User: Which surface does this nanobody cover on its target, a YezG family immunity protein from Xanthomonas?

Target: MKSDNEIYNEIASILVDAAPADAEKLKINAEMKHGDDHCKSVYYYENKDGHEDWFIPNGKDINEKIMDLLIDLRRYFRLNNLFKDGSPWVAISMVIDINKSKVYSDFFYE

Starting nanobody: QVQLQESGGGLVQAGGSLRLSCAASGGSIRFYFVGWFRQAPGKEREFVAASSKSGGSTYYADSVRGRFTISRDNAKNTVYLEMNSLKPEDTAVYYCAATLLSPSNVRSPSEYAFWGQGTQVTVSS

Predicted starting complex, target first:
Amino acid sequence: MKSDNEIYNEIASILVDAAPADAEKLKINAEMKHGDDHCKSVYYYENKDGHEDWFIPNGKDINEKIMDLLIDLRRYFRLNNLFKDGSPWVAISMVIDINKSKVYSDFFYE
Amino acid sequence: QVQLQESGGGLVQAGGSLRLSCAASGGSIRFYFVGWFRQAPGKEREFVAASSKSGGSTYYADSVRGRFTISRDNAKNTVYLEMNSLKPEDTAVYYCAATLLSPSNVRSPSEYAFWGQGTQVTVSS
Repeated sequence: MKSDNEIYNEIASILVDAAPADAEKLKINAEMKHGDDHCKSVYYYENKDGHEDWFIPNGKDINEKIMDLLIDLRRYFRLNNLFKDGSPWVAISMVIDINKSKVYSDFFYE
Repeated sequence: QVQLQESGGGLVQAGGSLRLSCAASGGSIRFYFVGWFRQAPGKEREFVAASSKSGGSTYYADSVRGRFTISRDNAKNTVYLEMNSLKPEDTAVYYCAATLLSPSNVRSPSEYAFWGQGTQVTVSS
């Protein structure tokens, strides 16, 4: 099973190549519900001038690849007892700061 | 996602030089920290050198400092390891590895998410 660091790196790798060339920060808001068969993702970028907008990722099967990695991340949480009160999160907000090479995640529960 | 391919290995006499290349495809190497690792027969994989994504910070194992130089050319999507004053103990398979998120310990193999297949370097006495 992949580590959380490997999963975050794979998500970031996909998104930096799929985003506008001038992006300096990337954001994904993903709603997954409780099952492993649903993921509604919206993608945003921010450039050096502070311009923020949504975008459609450039590439083949990006939504599917991201969904699979988020399912892996939720499984990582499950196997390591990382869920709040034992219940799985149903949504995630993730920010990738390209310049700082950092990821920041917030998890949302019902 | 990024894929890595090493080249430039081979057989060289002690005191000689080699230049290894790590070519990236399927992604831009400019986003990645890159490390070189090596594994000799019967030994664990060990750190050799690493470069920050801009190339502004470089790191070396004590055993290679002053002899090896890591550099990068992001326009060619390639990272290099120039190896000078080679010794028989430098004989190993050399691996290129990359990670996008800042490593807490640049010398640890576990920090790197993407790996090449390796290139053999053999230094004869």

Reply: It covers a helical face of the target, from Tyr8 to Val16, and a neighboring stretch from Ile98 to Val103. The binder's CDR3 loop gathers around target Asn9, while CDR1 and CDR2 add contacts nearby. All structures and effects on binding described here come from computation, not experiment.

User: Taking that nanobody as the working design, what do p.Gly27Asp and p.Tyr32Arg do?

Reply: Together they are predicted to impair binding severely. In CDR1, Gly27 grazes target Asp17 and Tyr32 hydrogen-bonds to target Ser13. The candidate cannot be placed reliably, so its new contacts are unknown.

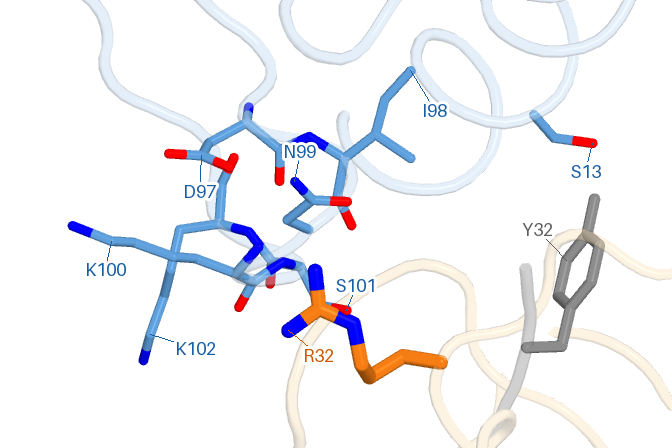
The p.Tyr32Arg change is overlaid on the earlier pose, with the old side chain gray, the new one orange and target residues, including Ser13 and Ser101, blue. Throughout, dashed lines are the polar contacts of just the one model drawn; the discussion ignores those that don't recur across predictions.

User: What about p.Gly27Lys with p.Leu100Thr?

Reply: Predicted binding is far weaker, and the pose is uncertain. Leu100 in CDR3 rests against target Ala12 and Val16. A shorter, more polar threonine may cover that nonpolar patch poorly, though the lysine could also contribute.

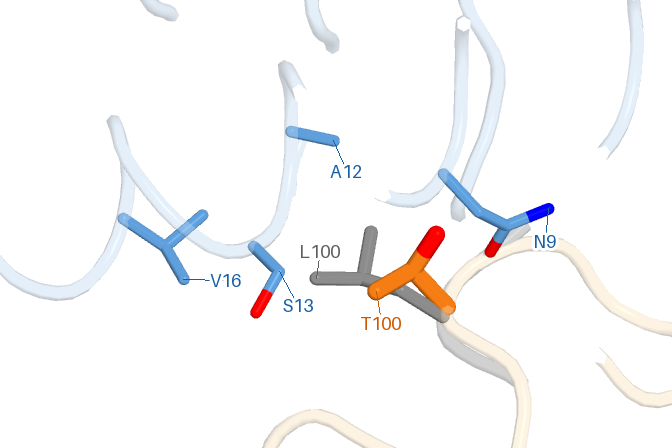
Superimposed on the earlier pose, p.Leu100Thr appears with target Ala12 and Val16.

User: And p.Gly27Asn with p.Tyr32Glu?

Reply: This candidate scores below the working design. Binder Asn27 meets target Asp17, and Glu32 hydrogen-bonds to target Ser101 instead of Ser13. Meanwhile, binder Phe31 loses target Val16 and Ile98, and binder Lys53 loses its bond to the Ile98 backbone. The new contacts apparently do not repay those losses.

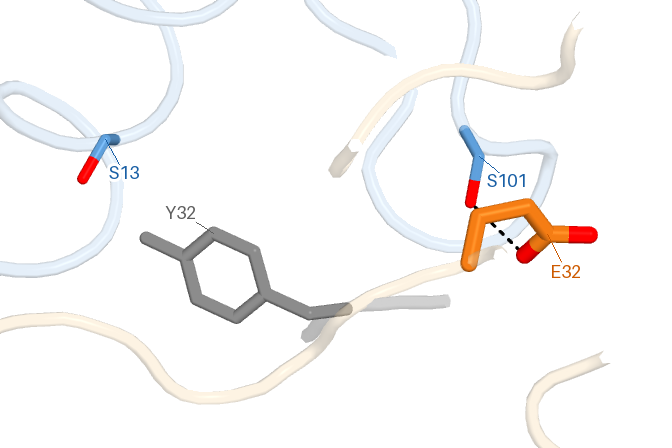
The p.Tyr32Glu change is shown with target Ser13 and Ser101.

User: How do p.Arg30Lys and p.Ala113Gly fare?

Reply: They are computed to be highly unfavorable. Arg30 in CDR1 only brushes target Ala21, while Ala113 in CDR3 lies against target Asn9. Glycine removes a methyl group and may loosen the loop, but no dependable structure confirms this.

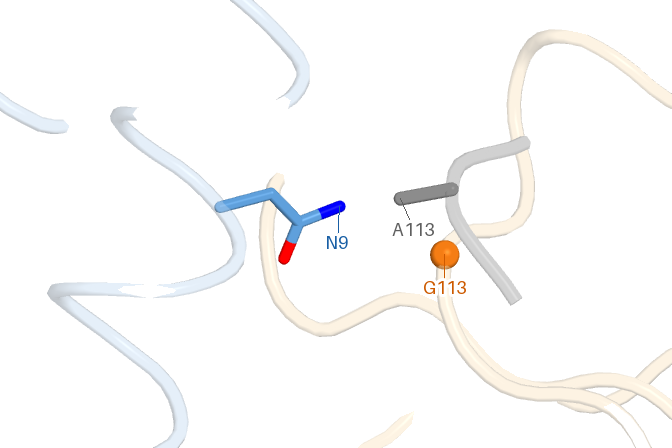
Target Asn9 is drawn beside p.Ala113Gly.

User: What happens with p.Gly26Tyr and p.Phe31Arg?

Reply: Predicted binding is much weaker, with no clear pose. In CDR1, Gly26 skims target Asp17, whereas Phe31 covers target Val16 and Ile98. A charged arginine probably suits those hydrocarbon side chains less well than a phenyl ring does.

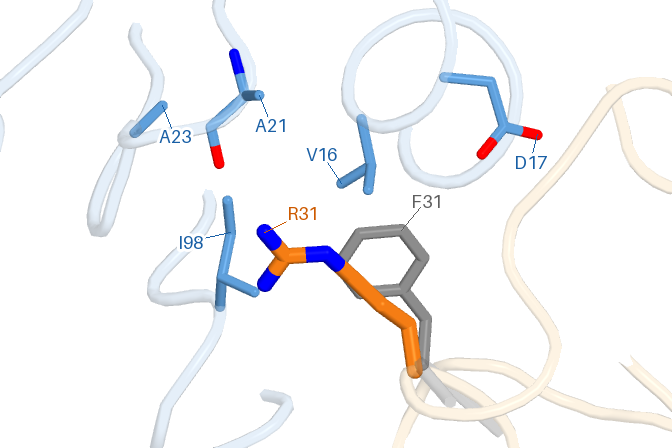
The p.Phe31Arg change appears with target Val16, Asp17 and Ile98.

User: What does p.Thr99Trp do alone?

Reply: It is predicted to impair binding greatly. Thr99 in CDR3 hydrogen-bonds to target Asn9. The candidate has no trustworthy placement, and a plausible inference is that tryptophan is too bulky here.

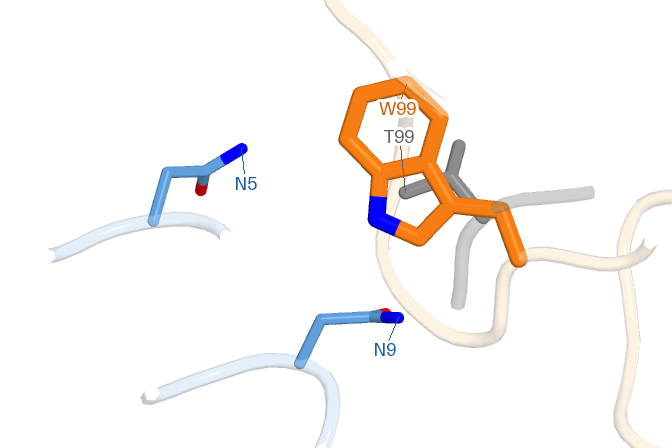
Target Asn5 and Asn9 accompany p.Thr99Trp.

User: And p.Leu101Ile?

Reply: This change is predicted to improve binding and enters the working design. Like leucine, the CDR3 isoleucine sits against target Tyr8, Asn9 and Val103, with its backbone hydrogen-bonded to Asn9, but it gives up target Lys102. Branching nearer the backbone may fit better, although the contacts alone do not explain the gain.

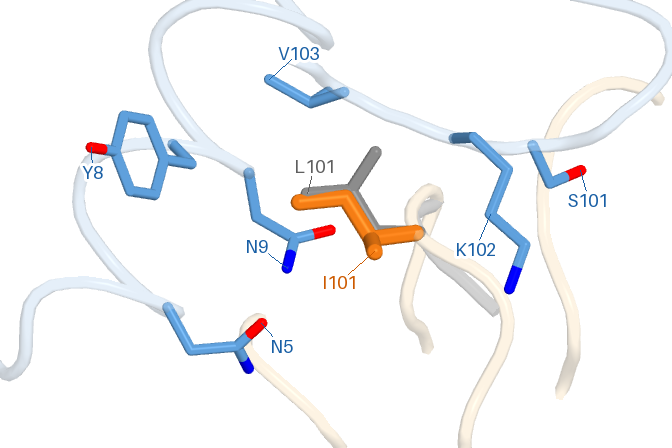
The p.Leu101Ile change is shown among target Tyr8, Asn9, Lys102 and Val103.

User: What comes of p.Gly26Arg with p.Gly56Ser?

Reply: The pair is computed to be favorable, and both are carried forward. Neither Arg26 in CDR1 nor Ser56 in CDR2 holds a lasting target contact, and the glycines offer little either. Binder Gln1 shifts from target Glu10 to Ser13, and binder Ala113 leaves target Glu6. Any benefit may be indirect, and neither change can be credited alone.

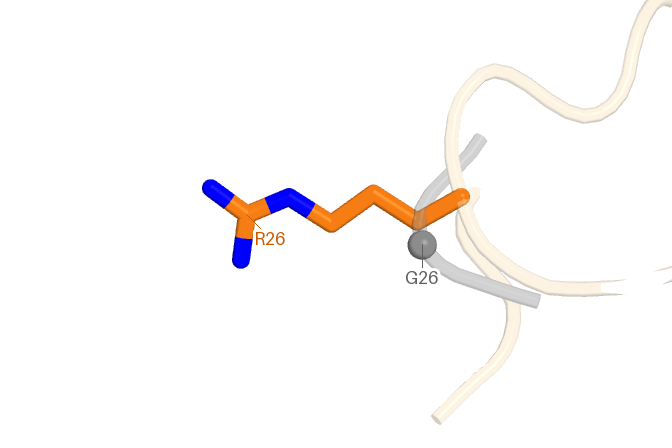
The p.Gly26Arg change is shown with no target residue near enough to draw.

User: How about p.Thr99Ala with p.Leu100Phe?

Reply: Predicted binding is stronger, making this the working design. Binder Ala99 gives up threonine's hydrogen bond to target Asn9. Binder Phe100 keeps leucine's backbone bond to Asn9 and its packing against target Ala12 and Val16, and also reaches target Ile96, Ile98 and Ser101. Binder Gln1 gains target Ile14. The ring plausibly bridges the two parts of the site, though its effect is not separated from the alanine's.

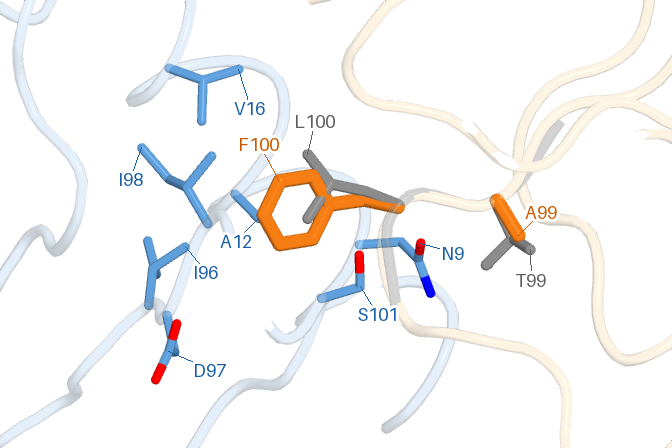
Both p.Leu100Phe and p.Thr99Ala appear with target Asn9, Ala12, Val16, Ile96 and Ile98.

User: What do p.Phe31Ala and p.Phe100Ile do?

Reply: The candidate scores far below the working design. Binder Ala31 no longer reaches target Val16 and Ile98, and binder Ile100 stays on the helix but loses target Ile96, Ile98 and Ser101. Removing both rings likely uncovers the hydrophobic patch, which a new backbone hydrogen bond from binder Glu111 to target Asn5 does not offset.

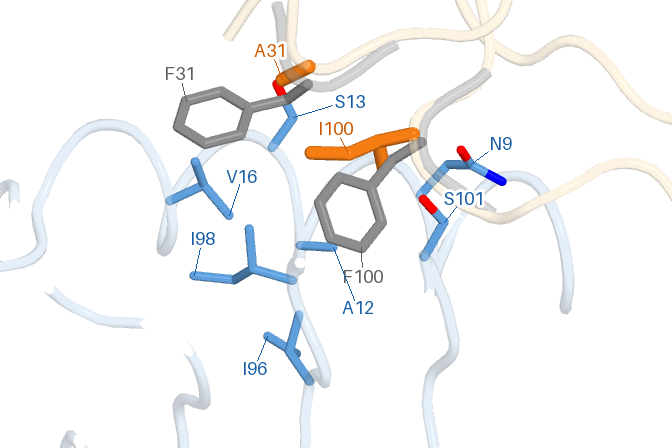
Target Val16, Ile96 and Ile98 are drawn with p.Phe100Ile and p.Phe31Ala.

User: And p.Phe100Leu with p.Ile101Ser?

Reply: They are predicted to impair binding sharply, leaving the pose unresolved. Leucine at binder position 100 is compatible with earlier poses, though its reach is shorter. That casts suspicion on the serine, which offers little to replace isoleucine against target Tyr8 and Val103.

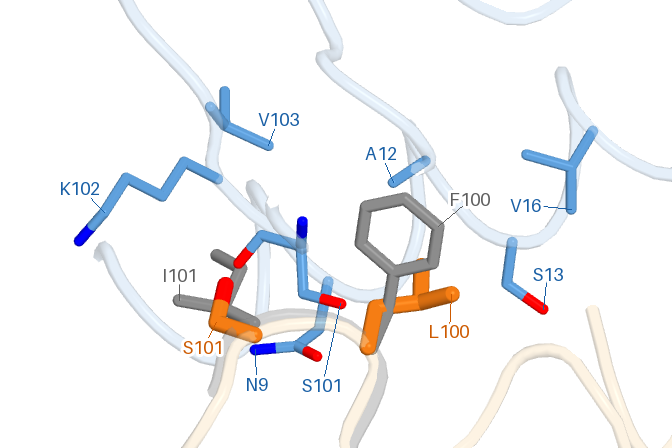
Overlaid on the earlier pose, p.Phe100Leu and p.Ile101Ser appear with target Asn9, Val16 and Val103.

User: What about p.Phe100Tyr with p.Glu111Asn?

Reply: Predicted binding is far weaker, and no reliable complex emerges. Glu111 in CDR3 hardly meets target Asn5, while binder Phe100 sits among mostly nonpolar side chains. Tyrosine's added hydroxyl may be costly to bury there.

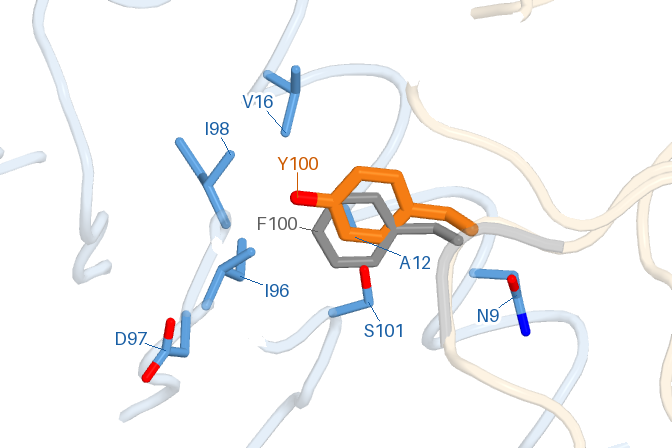
The p.Phe100Tyr change is shown with target Ala12, Val16, Ile96 and Ile98.

User: How do p.Tyr32Arg and p.Ile101Thr compare?

Reply: They score far below the working design. The changes replace the tyrosine bonded to target Ser13 and put a smaller, polar residue where isoleucine meets target Tyr8 and Val103. Either could matter, and the new arrangement is too uncertain to tell.

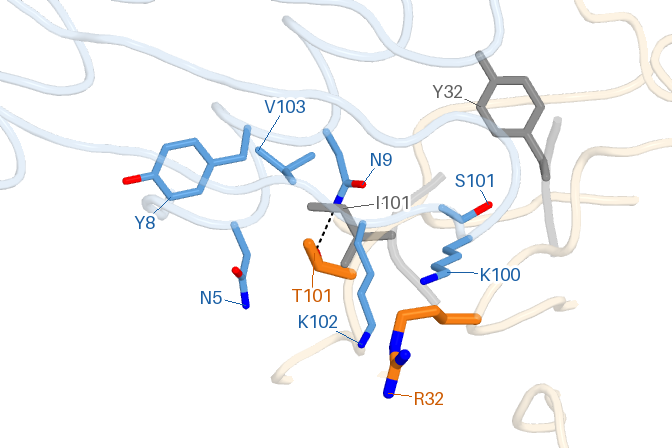
Both p.Ile101Thr and p.Tyr32Arg are drawn with target Tyr8, Asn9, Ser101 and Val103.

User: What follows from p.Tyr32Ser and p.Ser102Asp?

Reply: The combination is computed to be very unfavorable. Binder Ser32 loses tyrosine's bond to target Ser13, while Asp102 in CDR3 retains the backbone pairing with target Ser101. Binder Gln1 and Phe114 also lose their packing against target Ser13 and Asn9, respectively. Serine may be too short to hold the helix, though aspartate's charge could carry its own cost.

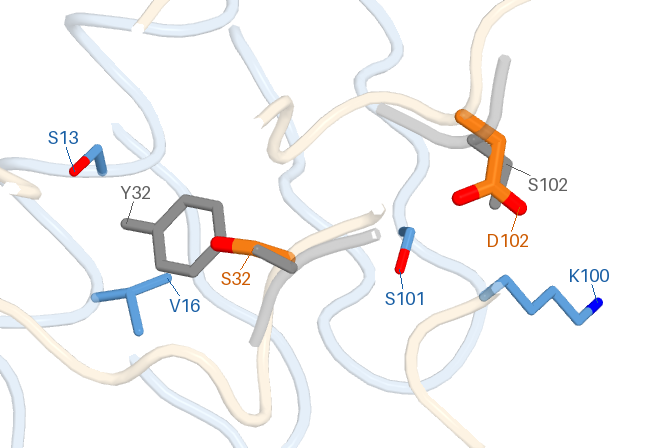
Target Ser13 and Ser101 appear with p.Ser102Asp and p.Tyr32Ser.

User: And p.Phe100Tyr with p.Ser110Asp?

Reply: Predicted binding is much weaker. Position 110 in CDR3 only grazes target Asn5 with either side chain. Binder Tyr100 keeps most of phenylalanine's contacts but loses target Ile98, and binder Lys53 loses its bond to the target Asn99 backbone while settling against target Ser101. Tyrosine's poor showing with different partners suggests that the hydroxyl is the problem.

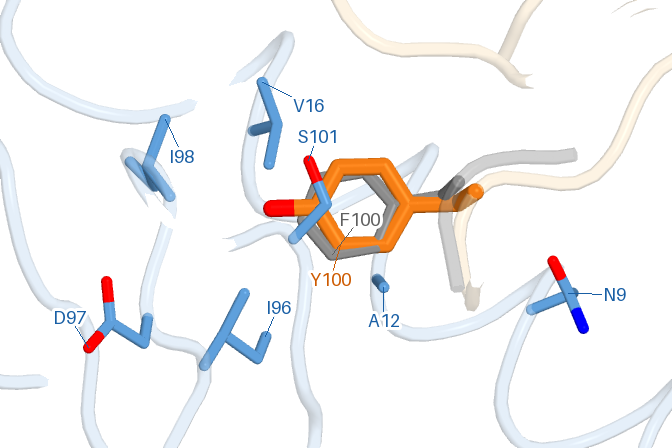
The p.Phe100Tyr change appears among target Val16, Ile96, Ile98 and Ser101.

User: What is the effect of p.Phe31Trp with p.Ala99Gln?

Reply: They are predicted to impair binding heavily. Both enlarge a binder side chain, one facing target Val16 and Ile98, the other beside target Asn9. Crowding would fit the result for tryptophan at position 99, but without a credible pose it remains a guess.

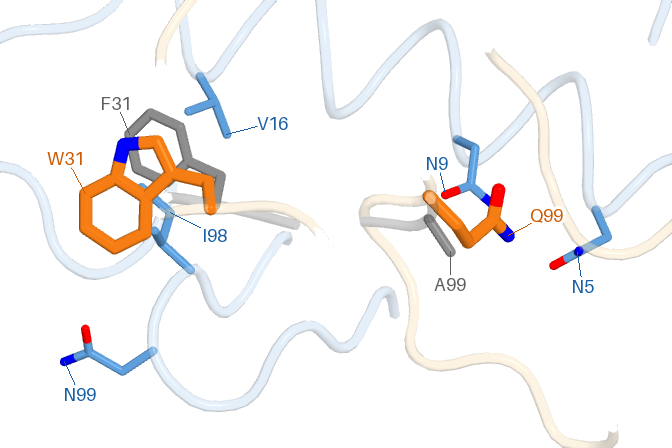
Target Asn9, Val16 and Ile98 are shown with p.Phe31Trp and p.Ala99Gln.

User: How about p.Phe31Ser and p.Phe114Arg?

Reply: This candidate scores far below the working design and has no settled placement. Phe114 in CDR3 lies along target Asn9, Glu10 and Ser13. Although arginine could in principle pair with Glu10, losing this ring and binder Phe31 probably removes too much packing surface.

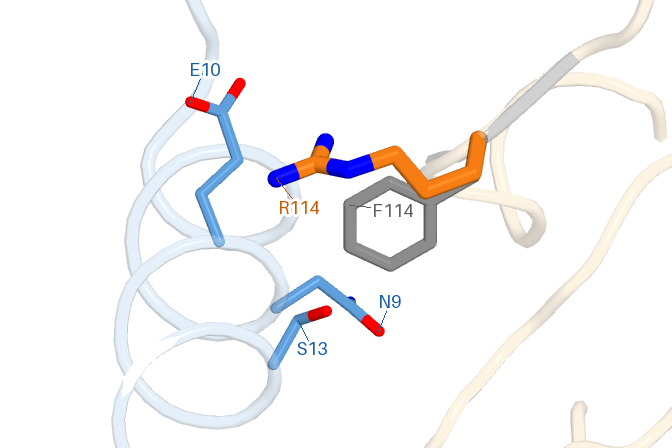
Laid onto the earlier pose, p.Phe114Arg appears with target Asn9, Glu10 and Ser13.

User: What do p.Ser28Gly and p.Ile101Lys do?

Reply: They are computed to be strongly unfavorable, with the pose in doubt. Ser28 in CDR1 only skirts target Asp17. The likelier cause is lysine's charge where isoleucine meets target Tyr8 and Val103, although glycine may also loosen CDR1.

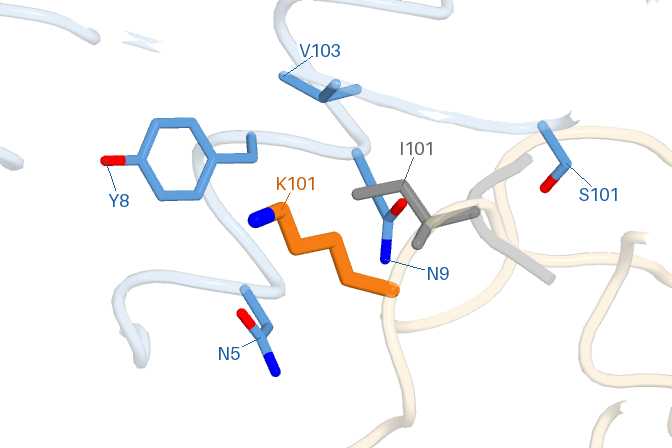
The p.Ile101Lys change is drawn with target Tyr8, Asn9 and Val103.

User: And p.Tyr32Gln with p.Phe114Val?

Reply: Predicted binding is far weaker. Both original binder rings engage target Ser13, one through a hydrogen bond and the other through packing. Smaller replacements may leave that part of the helix unsupported, but their contacts cannot be assigned with confidence.

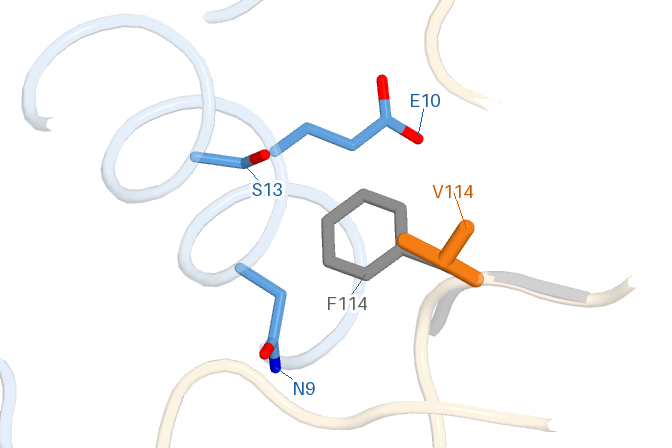
Target Asn9, Glu10 and Ser13 accompany p.Phe114Val, superimposed on the earlier pose.

User: Which design comes out best overall?

Reply: It is the working design carrying p.Gly26Arg, p.Gly56Ser, p.Thr99Ala, p.Leu100Phe and p.Leu101Ile. Its predicted binding is far stronger than the starting nanobody's, and its interface is modelled with confidence.

Final sequence: QVQLQESGGGLVQAGGSLRLSCAASRGSIRFYFVGWFRQAPGKEREFVAASSKSGSSTYYADSVRGRFTISRDNAKNTVYLEMNSLKPEDTAVYYCAAAFISPSNVRSPSEYAFWGQGTQVTVSS

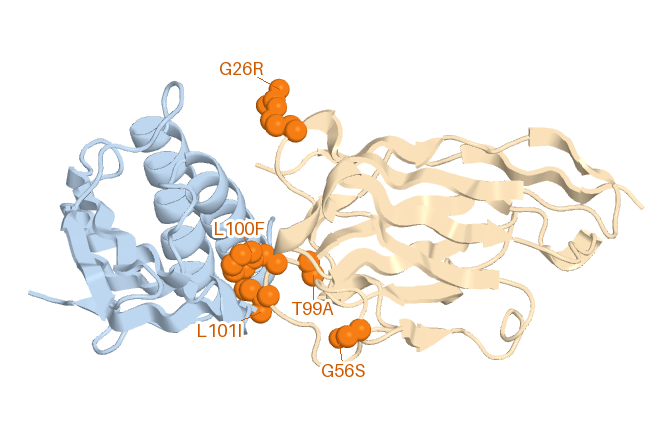
The whole final complex shows the target in pale blue and the binder in pale orange, with side chains that differ from the start as orange spheres.

User: What does this target want from a binder?

Reply: The predictions favor a hydrophobic center held in place by hydrogen bonds. Binder Phe100 spans target Ala12, Val16, Ile96 and Ile98, with binder Phe31 covering the same patch. Binder Ile101 meets target Tyr8 and Val103, and is the only gain traced to a single change. The backbones of binder residues 100 and 101 bond to target Asn9, beside a small residue at binder position 99.

Around that center, the predictions favor keeping binder Tyr32 bonded to target Ser13, and binder Ala113 and Phe114 against the helix. Binder Lys53, never varied here, bonds to target Ile98, Asn99 and Ser101, and binder Ser102 pairs with the target Ser101 backbone.

They disfavor bulk at binder position 99, tyrosine or smaller side chains at 100, polar or charged ones at 101, and replacing the rings at 31, 32 and 114. Most of these warnings come from paired changes, so each position's share remains an inference.